Designing an antibody against prefoldin subunit 4

The target is prefoldin subunit 4 from Bursaphelenchus, possibly just one domain of it. The binding site is a mostly helical surface with a mix of charged, polar and nonpolar side chains.

Target sequence: MSKEYKKSVSPEDQAQINEFAREHKCLVDLKGEYKNLEKEKANYDDASDELLILDETDGPFAYKFGESFIYLEHDEVTEKLEVASSACEKRMEVYKTQIDQATKRRDQLKEQLRSKFGDNIGLDDDDDS

Starting antibody Fv: VH: EVQLQESGAELMKPGASVKISCKATGYTDTDDEVEWIKQRPGHSLEWIGEIIPPFGIQYYNEKVKGKVTFTADASSNTAYMQLSSLTSEDSAVYYCAREHETYNYWGQGTTLTVSS VL: DIELTQSPATLSVTPGDSVSLSCRASQSVDFKLHWYQQKSHESPRLLIKYATLRQSGIPSRFSGSGSGTDFTLSINSVETEDFGVYFCQQSEDPPPTFGGGTKLDIK

In silico complex, binder last:
């Protein structure tokens, strides 16, 4: 397909289009990690709930540590899961702040580009997450 | 996933020109930026610029203006960087890289040696 | 251009040690700070993007922190494959720029 430059895209306009694309990619990555942390936290919380109904003699329990497993007693596993869940929650708060900031930047760029080029400019800002 | 394959090492004389290629595979349905990065021995990485092939748009670091020219061939998914008027300061490893502002995919590097 | 200053220039450690590598920006780069590892005769490898987001396939012993002008890459319990040079890179303000690197060396 030939490319149409009817609107006289200046170097400054091209820089804004590139910045929009970069901010959008940043948002996709941050939202992806936020979703991963949500799932990881849910897994820790589910495991903690399961431990509430298990006897201490059902152990020892395998706990993932890096790329390996270590075996821990009921009390030790419970504590590790609570710490892991809290760490996920803390990290999720950081990403939520970054997502809010990047969303504002992207939306500002979208408005600036729309005012220059109208609705004729197709900006990929679809957020699937 | 994208894989980037650069052209082989070059030994050049001062004043000559050289063209380095970067072929992408797995790059089938998107027209993505190709970033070019220079590394002299024992030095850090320097961003040279980028080309956005579908729009024919090039953006150069001001430090290399007049030295470097980017081109691309969309049919072969290959980007090119041409360096002109070579001097010993152009001796470096040259990388192509991708993913917008974070460089997750790198070519293997093209070593350019400019003899004195 | 934004300057990124990495310290120390060289860090000599024994496998099993934990280390922190510093990157300081000449002006705020918000969270747009990324970390790379480069081993001898290899291309750089992205480790951390956006200050804290570990890239897929990177061991959990690597972590990033910081915002604004001060950033840290931490490696808990260094392994022999971790020796090499580490670079930070910013993408907040064009052109993208890299730090001078920190060489992680075996003691």
């Amino acid at each position: 397909m030939s490319k149409e430059y009817k609107k006289s895209v200046s170097p400054e306009d091209q820089a804004q289009i590139n910045e929009f694309a970069r901010e959008h990619k940043c948002l996709v990555d941050l939202k992806g990690e936020y979703k991963n942390l949500e799932k990881e936290k849910a897994n820790y919380d589910d495991a903690s709930d399961e431990l509430l109904i298990l006897d201490e003699t059902d152990g020892p329990f395998a706990y993932k540590f890096g790329e390996s497993f270590i075996y821990l007693e009921h009390d030790e596993v419970t504590e590790k899961l609570e710490v892991a869940s809290s760490a996920c929650e803390k990290r999720m708060e950081v990403y939520k702040t970054q997502i809010d900031q990047a969303t504002k930047r992207r939306d500002q760029l979208k408005e600036q580009l729309r005012s220059k080029f109208g609705d004729n400019i197709g900006l990929d800002d679809d957020d699937d997450s | 996933e994208v894989q980037l394959q650069e052209s082989g090492a070059e030994l050049m004389k001062p004043g000559a020109s050289v063209k380095i290629s970067c072929k992408a595979t797995g790059y089938t349905d998107t027209d993505d930026e190709v970033e070019w990065i220079k590394q002299r021995p024992g030095h850090s990485l320097e961003w040279i610029g980028e080309i956005i092939p579908p729009f024919g748009i090039q953006y150069y670091n001001e430090k290399v203006k007049g030295k470097v020219t980017f081109t691309a061939d969309a049919s072969s998914n290959t980007a090119y960087m041409q360096l002109s008027s070579l001097t010993s300061e152009d001796s470096a490893v040259y990388y192509c890289a991708r993913e917008h502002e974070t460089y997750n995919y790198w070519g293997q590097g093209t070593t350019l040696t400019v003899s004195s | 251009d934004i300057e990124l200053t990495q310290s120390p220039a060289t860090l000599s450690v024994t496998p099993g040690d934990s280390v922190s590598l510093s990157c300081r920006a000449s002006q705020s780069v918000d969270f747009k700070l990324h970390w790379y590892q480069q081993k001898s005769h290899e291309s750089p490898r992205l480790l951390i993007k956006y200050a804290t987001l570990r890239q897929s396939g990177i061991p959990s012993r690597f972590s990033g922190s910081g915002s604004g002008t001060d950033f840290t890459l931490s490696i808990n319990s260094v392994e022999t494959e971790d020796f090499g040079v580490y670079f930070c890179q910013q993408s907040e303000d064009p052109p993208p720029t890299f730090g001078g690197g920190t060489k992680l060396d075996i003691k």

All structures here, and all verdicts on whether binding rises, falls or holds, are computed rather than measured. Numbering runs sequentially along each chain, not by an antibody scheme. Binder residues are marked heavy or light, and unmarked residues belong to the target. Each mutant is made from and compared with the parent sequence, the best design so far.

1. Heavy Ile52 grazes the target's Asn18. Can the heavy I52K mutant out-bind the parent sequence? Prediction: No, it falls short. The lysine finds no stable partner, and heavy His100 loses contact with Lys25. A long, charged side chain probably costs something here without offering anything in return.

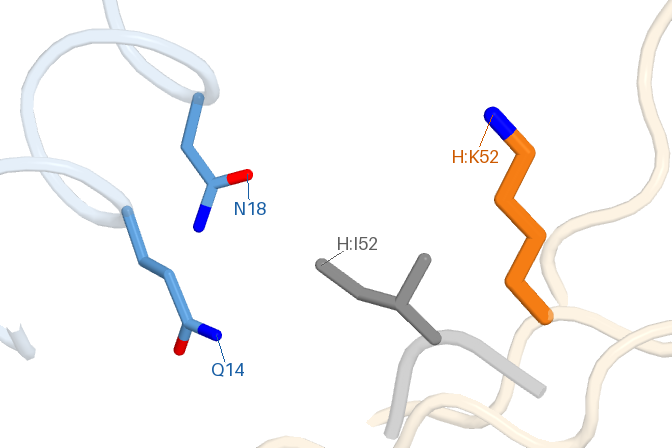
Heavy I52K is shown near Gln14 and Asn18, with the old side chain gray, the new one orange and target residues blue. Throughout, dashed lines are the polar contacts of just the one model drawn; the description keeps to bonds found in a majority of the models.

2. Heavy Ile52 and heavy Phe55 brush Asn18 and Tyr5 respectively, light Lys32 forms a salt bridge with Glu23, and light Tyr50 rests on Cys26 and Asp29. Can I order heavy I52S and F55D with light K32G and Y50K without worrying about losing binding? Prediction: No, binding likely drops sharply. The antibody shifts, the Glu23 bridge disappears, and light Lys50 gains a backbone hydrogen bond with Gln98 but sits near the similarly charged Arg105. Lost pairing and added repulsion may both contribute.

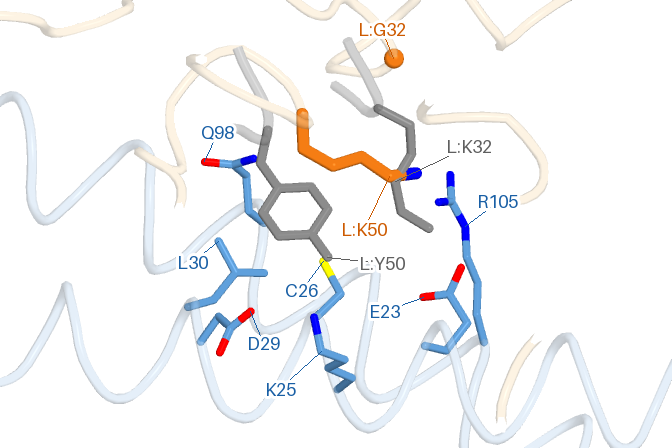
Light Y50K and K32G are shown with Glu23, Cys26, Asp29, Gln98 and Arg105.

3. Light Lys32 pairs with Glu23. Does light K32R strengthen or weaken the complex? Prediction: It strengthens it, and this mutant becomes the parent sequence. Arginine keeps the salt bridge and adds a hydrogen bond to Gln101, which light Asp30 and light Phe31 now also engage. Its broad guanidinium group can serve several partners, apparently outweighing its closeness to Arg105.

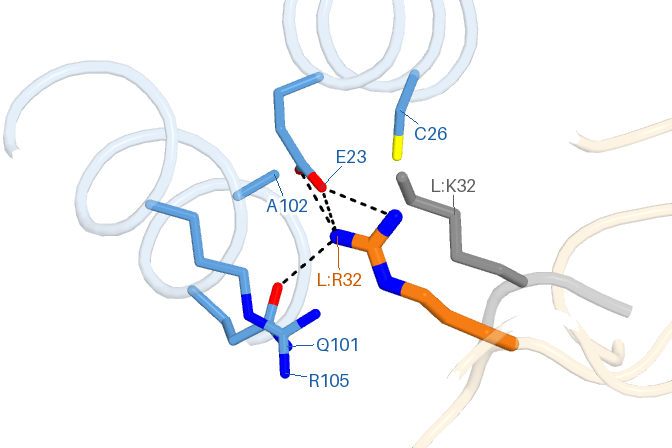
Light K32R is shown with Glu23, Gln101 and Arg105.

4. Light Tyr50 now lies against Cys26 and Leu30. Could you advise me whether light Y50F weakens or strengthens the binder's grip? Prediction: Neither, the grip is essentially unchanged. Phenylalanine covers the same residues, suggesting that the ring does the work and the hydroxyl is dispensable. The parent sequence keeps tyrosine.

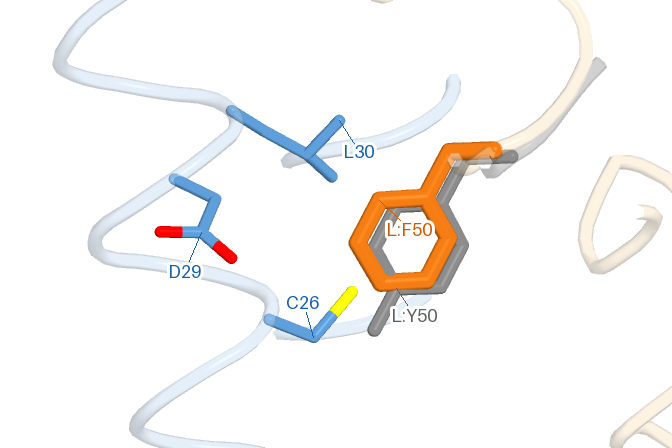
Light Y50F is shown with Cys26, Asp29 and Leu30.

5. Heavy Glu99 only just reaches Lys25. Does heavy E99F affect binding? Prediction: It seems to, as binding weakens. The ring makes no lasting contact, while heavy His100 leaves Arg22 and light Tyr50 leaves Leu30. Its bulk may disturb nearby packing, and the acid may have suited this basic patch.

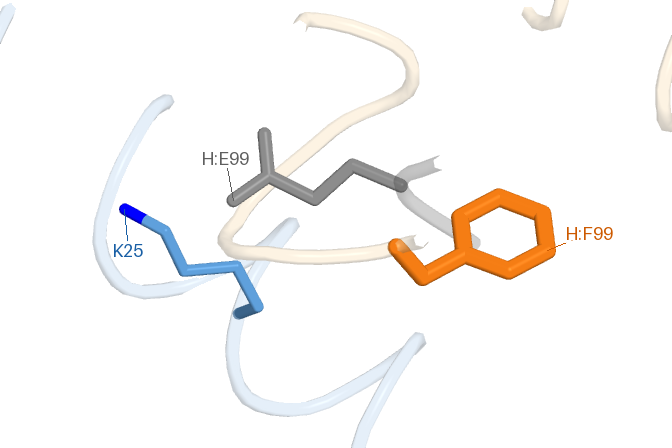
Heavy E99F is shown with Lys25.

6. Light Glu92 forms a salt bridge with Arg105. Can the light E92N mutant out-bind the parent sequence? Prediction: No, it falls short. Asparagine still hydrogen-bonds to Arg105, but a shorter, neutral amide is probably a poor substitute for an opposite charge.

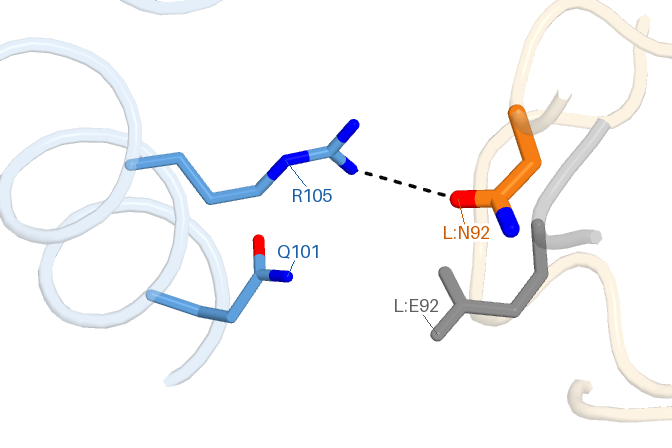
Light E92N is shown with Gln101 and Arg105.

7. Light Leu53 nestles against Asp29 and Glu33. Can I order light L53N without risking binding? Prediction: No, binding likely falls a long way. Asparagine contacts and hydrogen-bonds to Tyr95 instead, the antibody moves, and heavy Phe55 and heavy Ile57 lose Gln14. Leucine's fit against the helix appears to steady the whole arrangement in a way the new bond cannot.

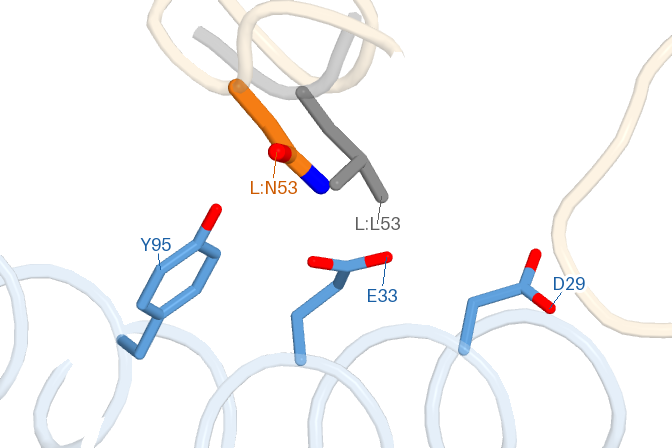
Light L53N is shown with Asp29, Glu33 and Tyr95.

8. Heavy Asp29 grazes Met1, heavy Phe55 contacts Lys6 and Gln14, heavy His100 contacts Arg22 and Lys25, and light Ser91 has no regular target partner. Do heavy D29L, F55Y and H100S with light S91D strengthen or weaken the complex? Prediction: They weaken it. Heavy Tyr55 keeps Gln14, heavy Ser100 scarcely reaches Lys25, and the other new residues stay unengaged. Losing the histidine's packing is one plausible cause, though no edit is tested alone.

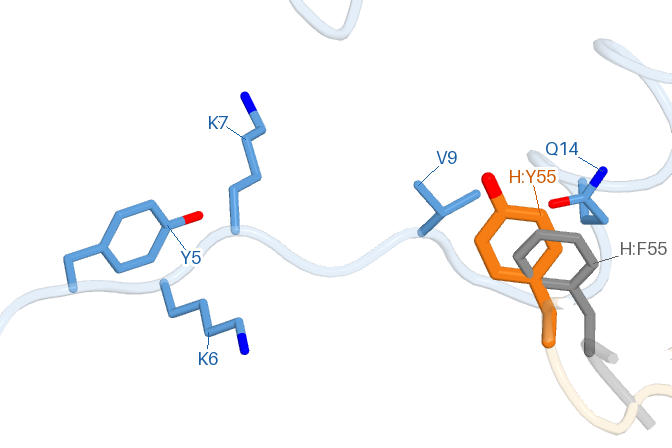
Heavy F55Y is shown with Lys6, Val9 and Gln14.

9. Heavy Tyr59 skims Ala15. Could you tell me whether heavy Y59I loosens or tightens the grip? Prediction: Neither, it stays about the same. In a shifted pose, isoleucine meets Asn18, while heavy Glu33 and heavy Glu50 lose their salt bridges with Arg22. Gains and losses seem to cancel, and the edit is not kept.

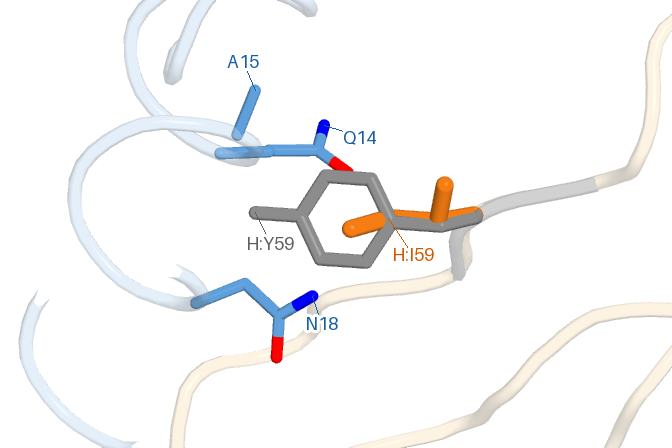
Heavy Y59I is shown with Gln14, Ala15 and Asn18, the old binder overlaid on the new pose.

10. Heavy Asp29 brushes Met1, heavy Ile52 contacts Asn18, heavy Phe55 contacts Lys6 and Gln14, and the framework residue light Lys49 pairs with the target's Asp29 near Lys25. Do heavy D29I, I52T and F55V with light K49R affect binding? Prediction: They don't appear to. Heavy Thr52 hydrogen-bonds to Asn18 and joins heavy Val55 against Gln14, light Arg49 keeps the salt bridge, and heavy Ile29 is unengaged. The replacements seem to cover much the same roles, and the parent sequence stands.

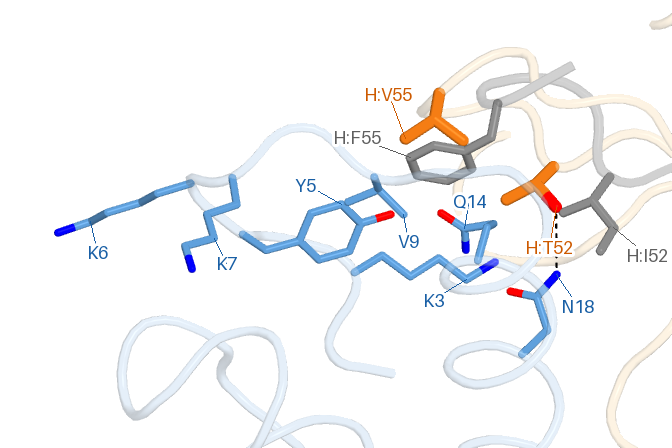
Heavy F55V and I52T are shown with Lys6, Gln14 and Asn18.

11. Heavy Asp32 has no stable target contact, heavy Ile52 rests on Asn18, and light Asp30 and light Arg32 hydrogen-bond to Gln101, the latter also pairing with Glu23. Can a mutant with heavy D32Y and I52Y plus light D30H and R32L out-bind the parent sequence? Prediction: No, it falls far short. No reliable pose emerges, so new contacts are unknown. Dismantling the polar network around Glu23 and Gln101 is a reasonable suspect, but the heavy edits may also matter.

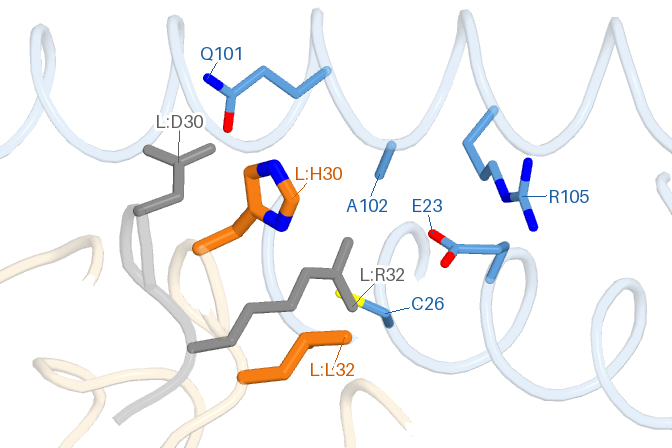
Light R32L and D30H are shown with Glu23, Gln101 and Arg105.

12. Heavy Thr30 grazes Lys3, heavy Glu50 pairs with Arg22, heavy Phe55 contacts Lys6 and Gln14, and light Phe31 sits among Cys26, Leu30, Gln98 and Gln101. Can I order heavy T30W, E50D and F55L with light F31E and expect to keep binding? Prediction: No, binding likely drops steeply. The antibody cannot be placed with confidence. Putting a charge where the light-chain ring sat may be costly, though the edits' effects cannot be separated.

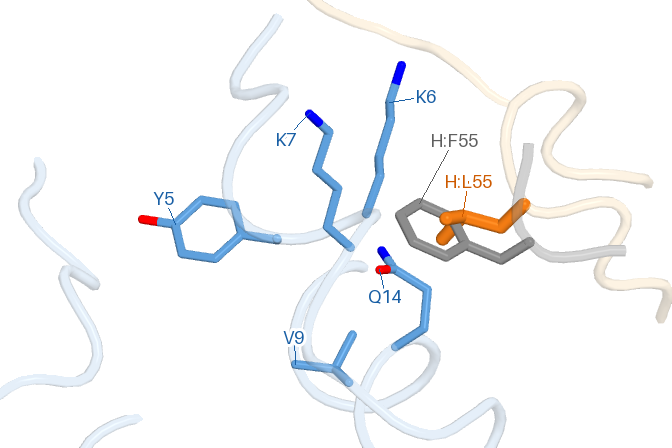
Heavy F55L is overlaid on the earlier pose beside Lys6, Val9 and Gln14.

13. Light Tyr50 covers Cys26 and Leu30. Does light Y50D strengthen or weaken the complex? Prediction: It weakens it greatly, leaving no dependable pose. Since phenylalanine is tolerated here, the likely problem is trading a ring for a small acid against a nonpolar patch, close to the target's acidic Asp29.

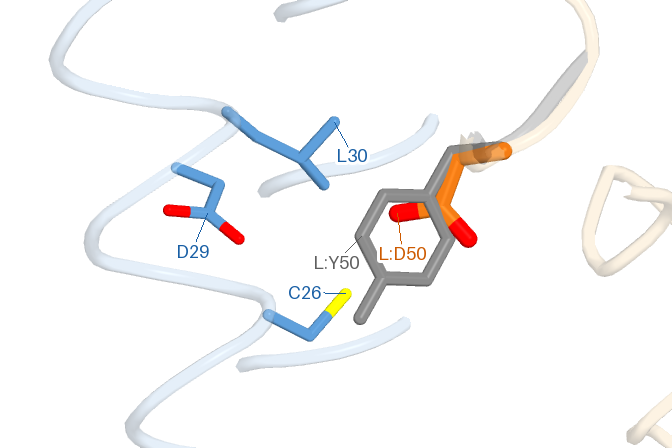
Light Y50D is overlaid on the earlier pose beside Cys26, Asp29 and Leu30.

14. Light Phe31 presses against Cys26, Leu30, Gln98 and Gln101. Could you advise me whether light F31R weakens or strengthens the grip? Prediction: It weakens it severely. The modelled complex has no trustworthy arrangement. A flexible, charged side chain probably cannot replace a flat hydrophobic ring where these two stretches of the target meet.

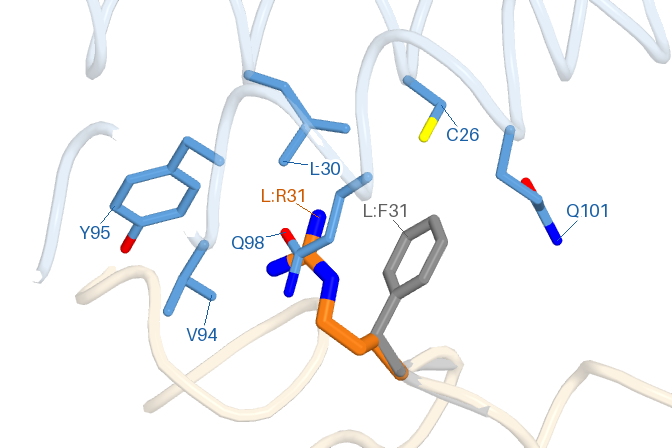
Light F31R is overlaid on the earlier pose beside Cys26, Leu30, Gln98 and Gln101.

15. Heavy Asp32 lacks a steady target partner, heavy Glu33 pairs with Arg22, heavy Phe55 contacts Lys6 and Gln14, and heavy Tyr59 skims Ala15. Do heavy D32Y, E33I, F55S and Y59F together affect binding? Prediction: They seem to, as binding improves, and this mutant becomes the parent sequence. Heavy Ile33 meets Asn18, heavy Ser55 hydrogen-bonds to Gln14, and heavy Phe59 lies across Pro11, Gln14 and Ala15, while heavy Tyr32 stays unengaged. Closer packing may outweigh the lost Arg22 salt bridges, but the credit belongs to the set.

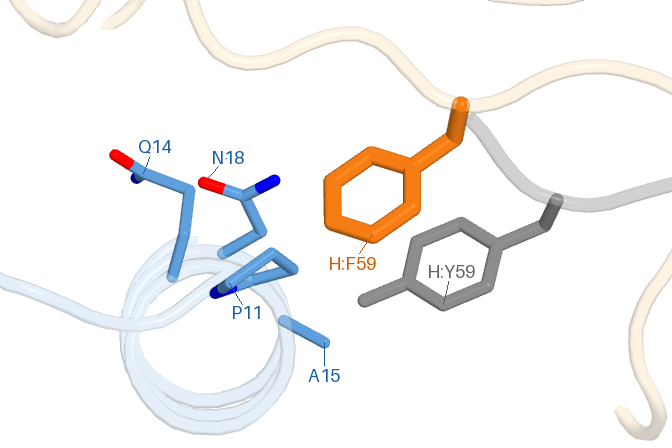
Heavy Y59F is shown with Pro11, Gln14, Ala15 and Asn18.

16. Light Arg32 links Glu23 and Gln101 while lying near Arg105. Can the light R32E mutant out-bind the parent sequence? Prediction: No, it falls far behind, with no credible pose. Although an acid might suit Arg105, it would also face Glu23, and turning that attraction into repulsion probably dominates.

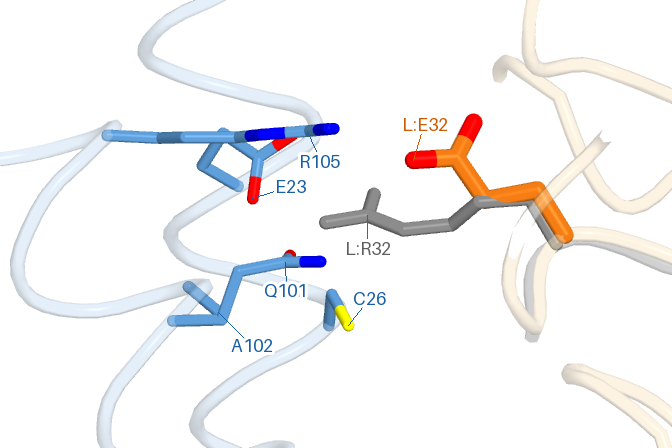
Light R32E is overlaid on the earlier pose beside Glu23, Gln101 and Arg105.

17. Heavy Thr30 has no lasting target contact, heavy Ile57 rests on Val9, Pro11 and Gln14, light Phe31 contacts Cys26, Leu30 and Gln98, and light Glu92 pairs with Arg105. Can I order heavy T30H and I57T with light F31R and E92Q without losing binding? Prediction: No, binding likely drops sharply. The placement is too uncertain to reveal contacts. Light F31R, damaging alone in the previous parent sequence, may be enough to explain this.

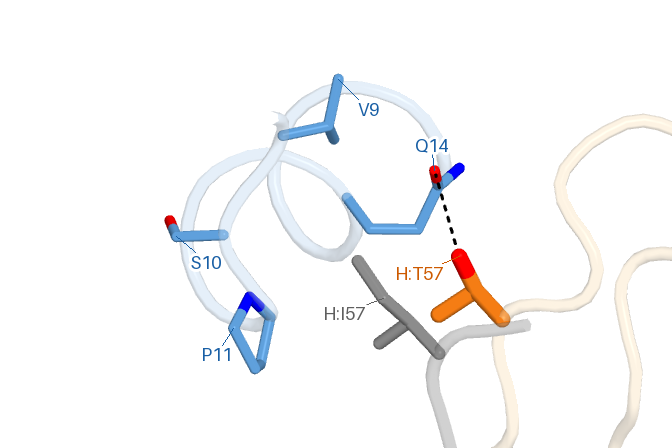
Heavy I57T is shown with Val9, Ser10, Pro11 and Gln14.

The best design overall is mutant 15, which carries light K32R and heavy D32Y, E33I, F55S and Y59F. It is predicted to bind far better than the starting antibody, with a confidently modelled interface.

Final sequence: VH: EVQLQESGAELMKPGASVKISCKATGYTDTDYIVEWIKQRPGHSLEWIGEIIPPSGIQFYNEKVKGKVTFTADASSNTAYMQLSSLTSEDSAVYYCAREHETYNYWGQGTTLTVSS VL: DIELTQSPATLSVTPGDSVSLSCRASQSVDFRLHWYQQKSHESPRLLIKYATLRQSGIPSRFSGSGSGTDFTLSINSVETEDFGVYFCQQSEDPPPTFGGGTKLDIK

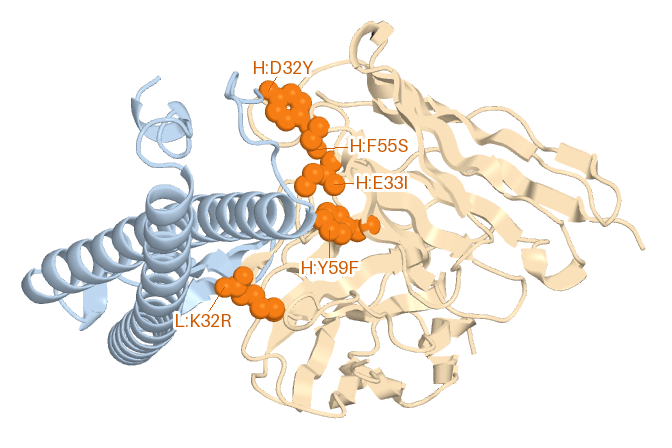
The whole final complex is shown with the target pale blue, the binder pale orange and side chains that differ from the start as orange spheres.

On the light chain, the predictions favor hydrophobic packing surrounded by matched charges. Light 31 and light 50 suit aromatic rings against Cys26 and Leu30, with tyrosine or phenylalanine serving at light 50. Light 53 suits leucine against Asp29, Leu30 and Glu33. Arginine at light 32 joins Glu23 to Gln101, glutamate at light 92 pairs with Arg105, and a basic residue at light 49 pairs with Asp29.

On the heavy chain, the predictions favor largely nonpolar coverage from Val9 to Asn18. Isoleucines at heavy 33, 52 and 57 and phenylalanine at heavy 59 provide it, with serine at heavy 55 bonding to Gln14, though the gain there is seen only for combined edits. Heavy His100 extends the contact over Ala21, Arg22 and Lys25.

The predictions argue against replacing the rings at light 31 or 50 with charges, reversing the charge at light 32, and placing asparagine at light 53 or 92, lysine at heavy 52 or phenylalanine at heavy 99.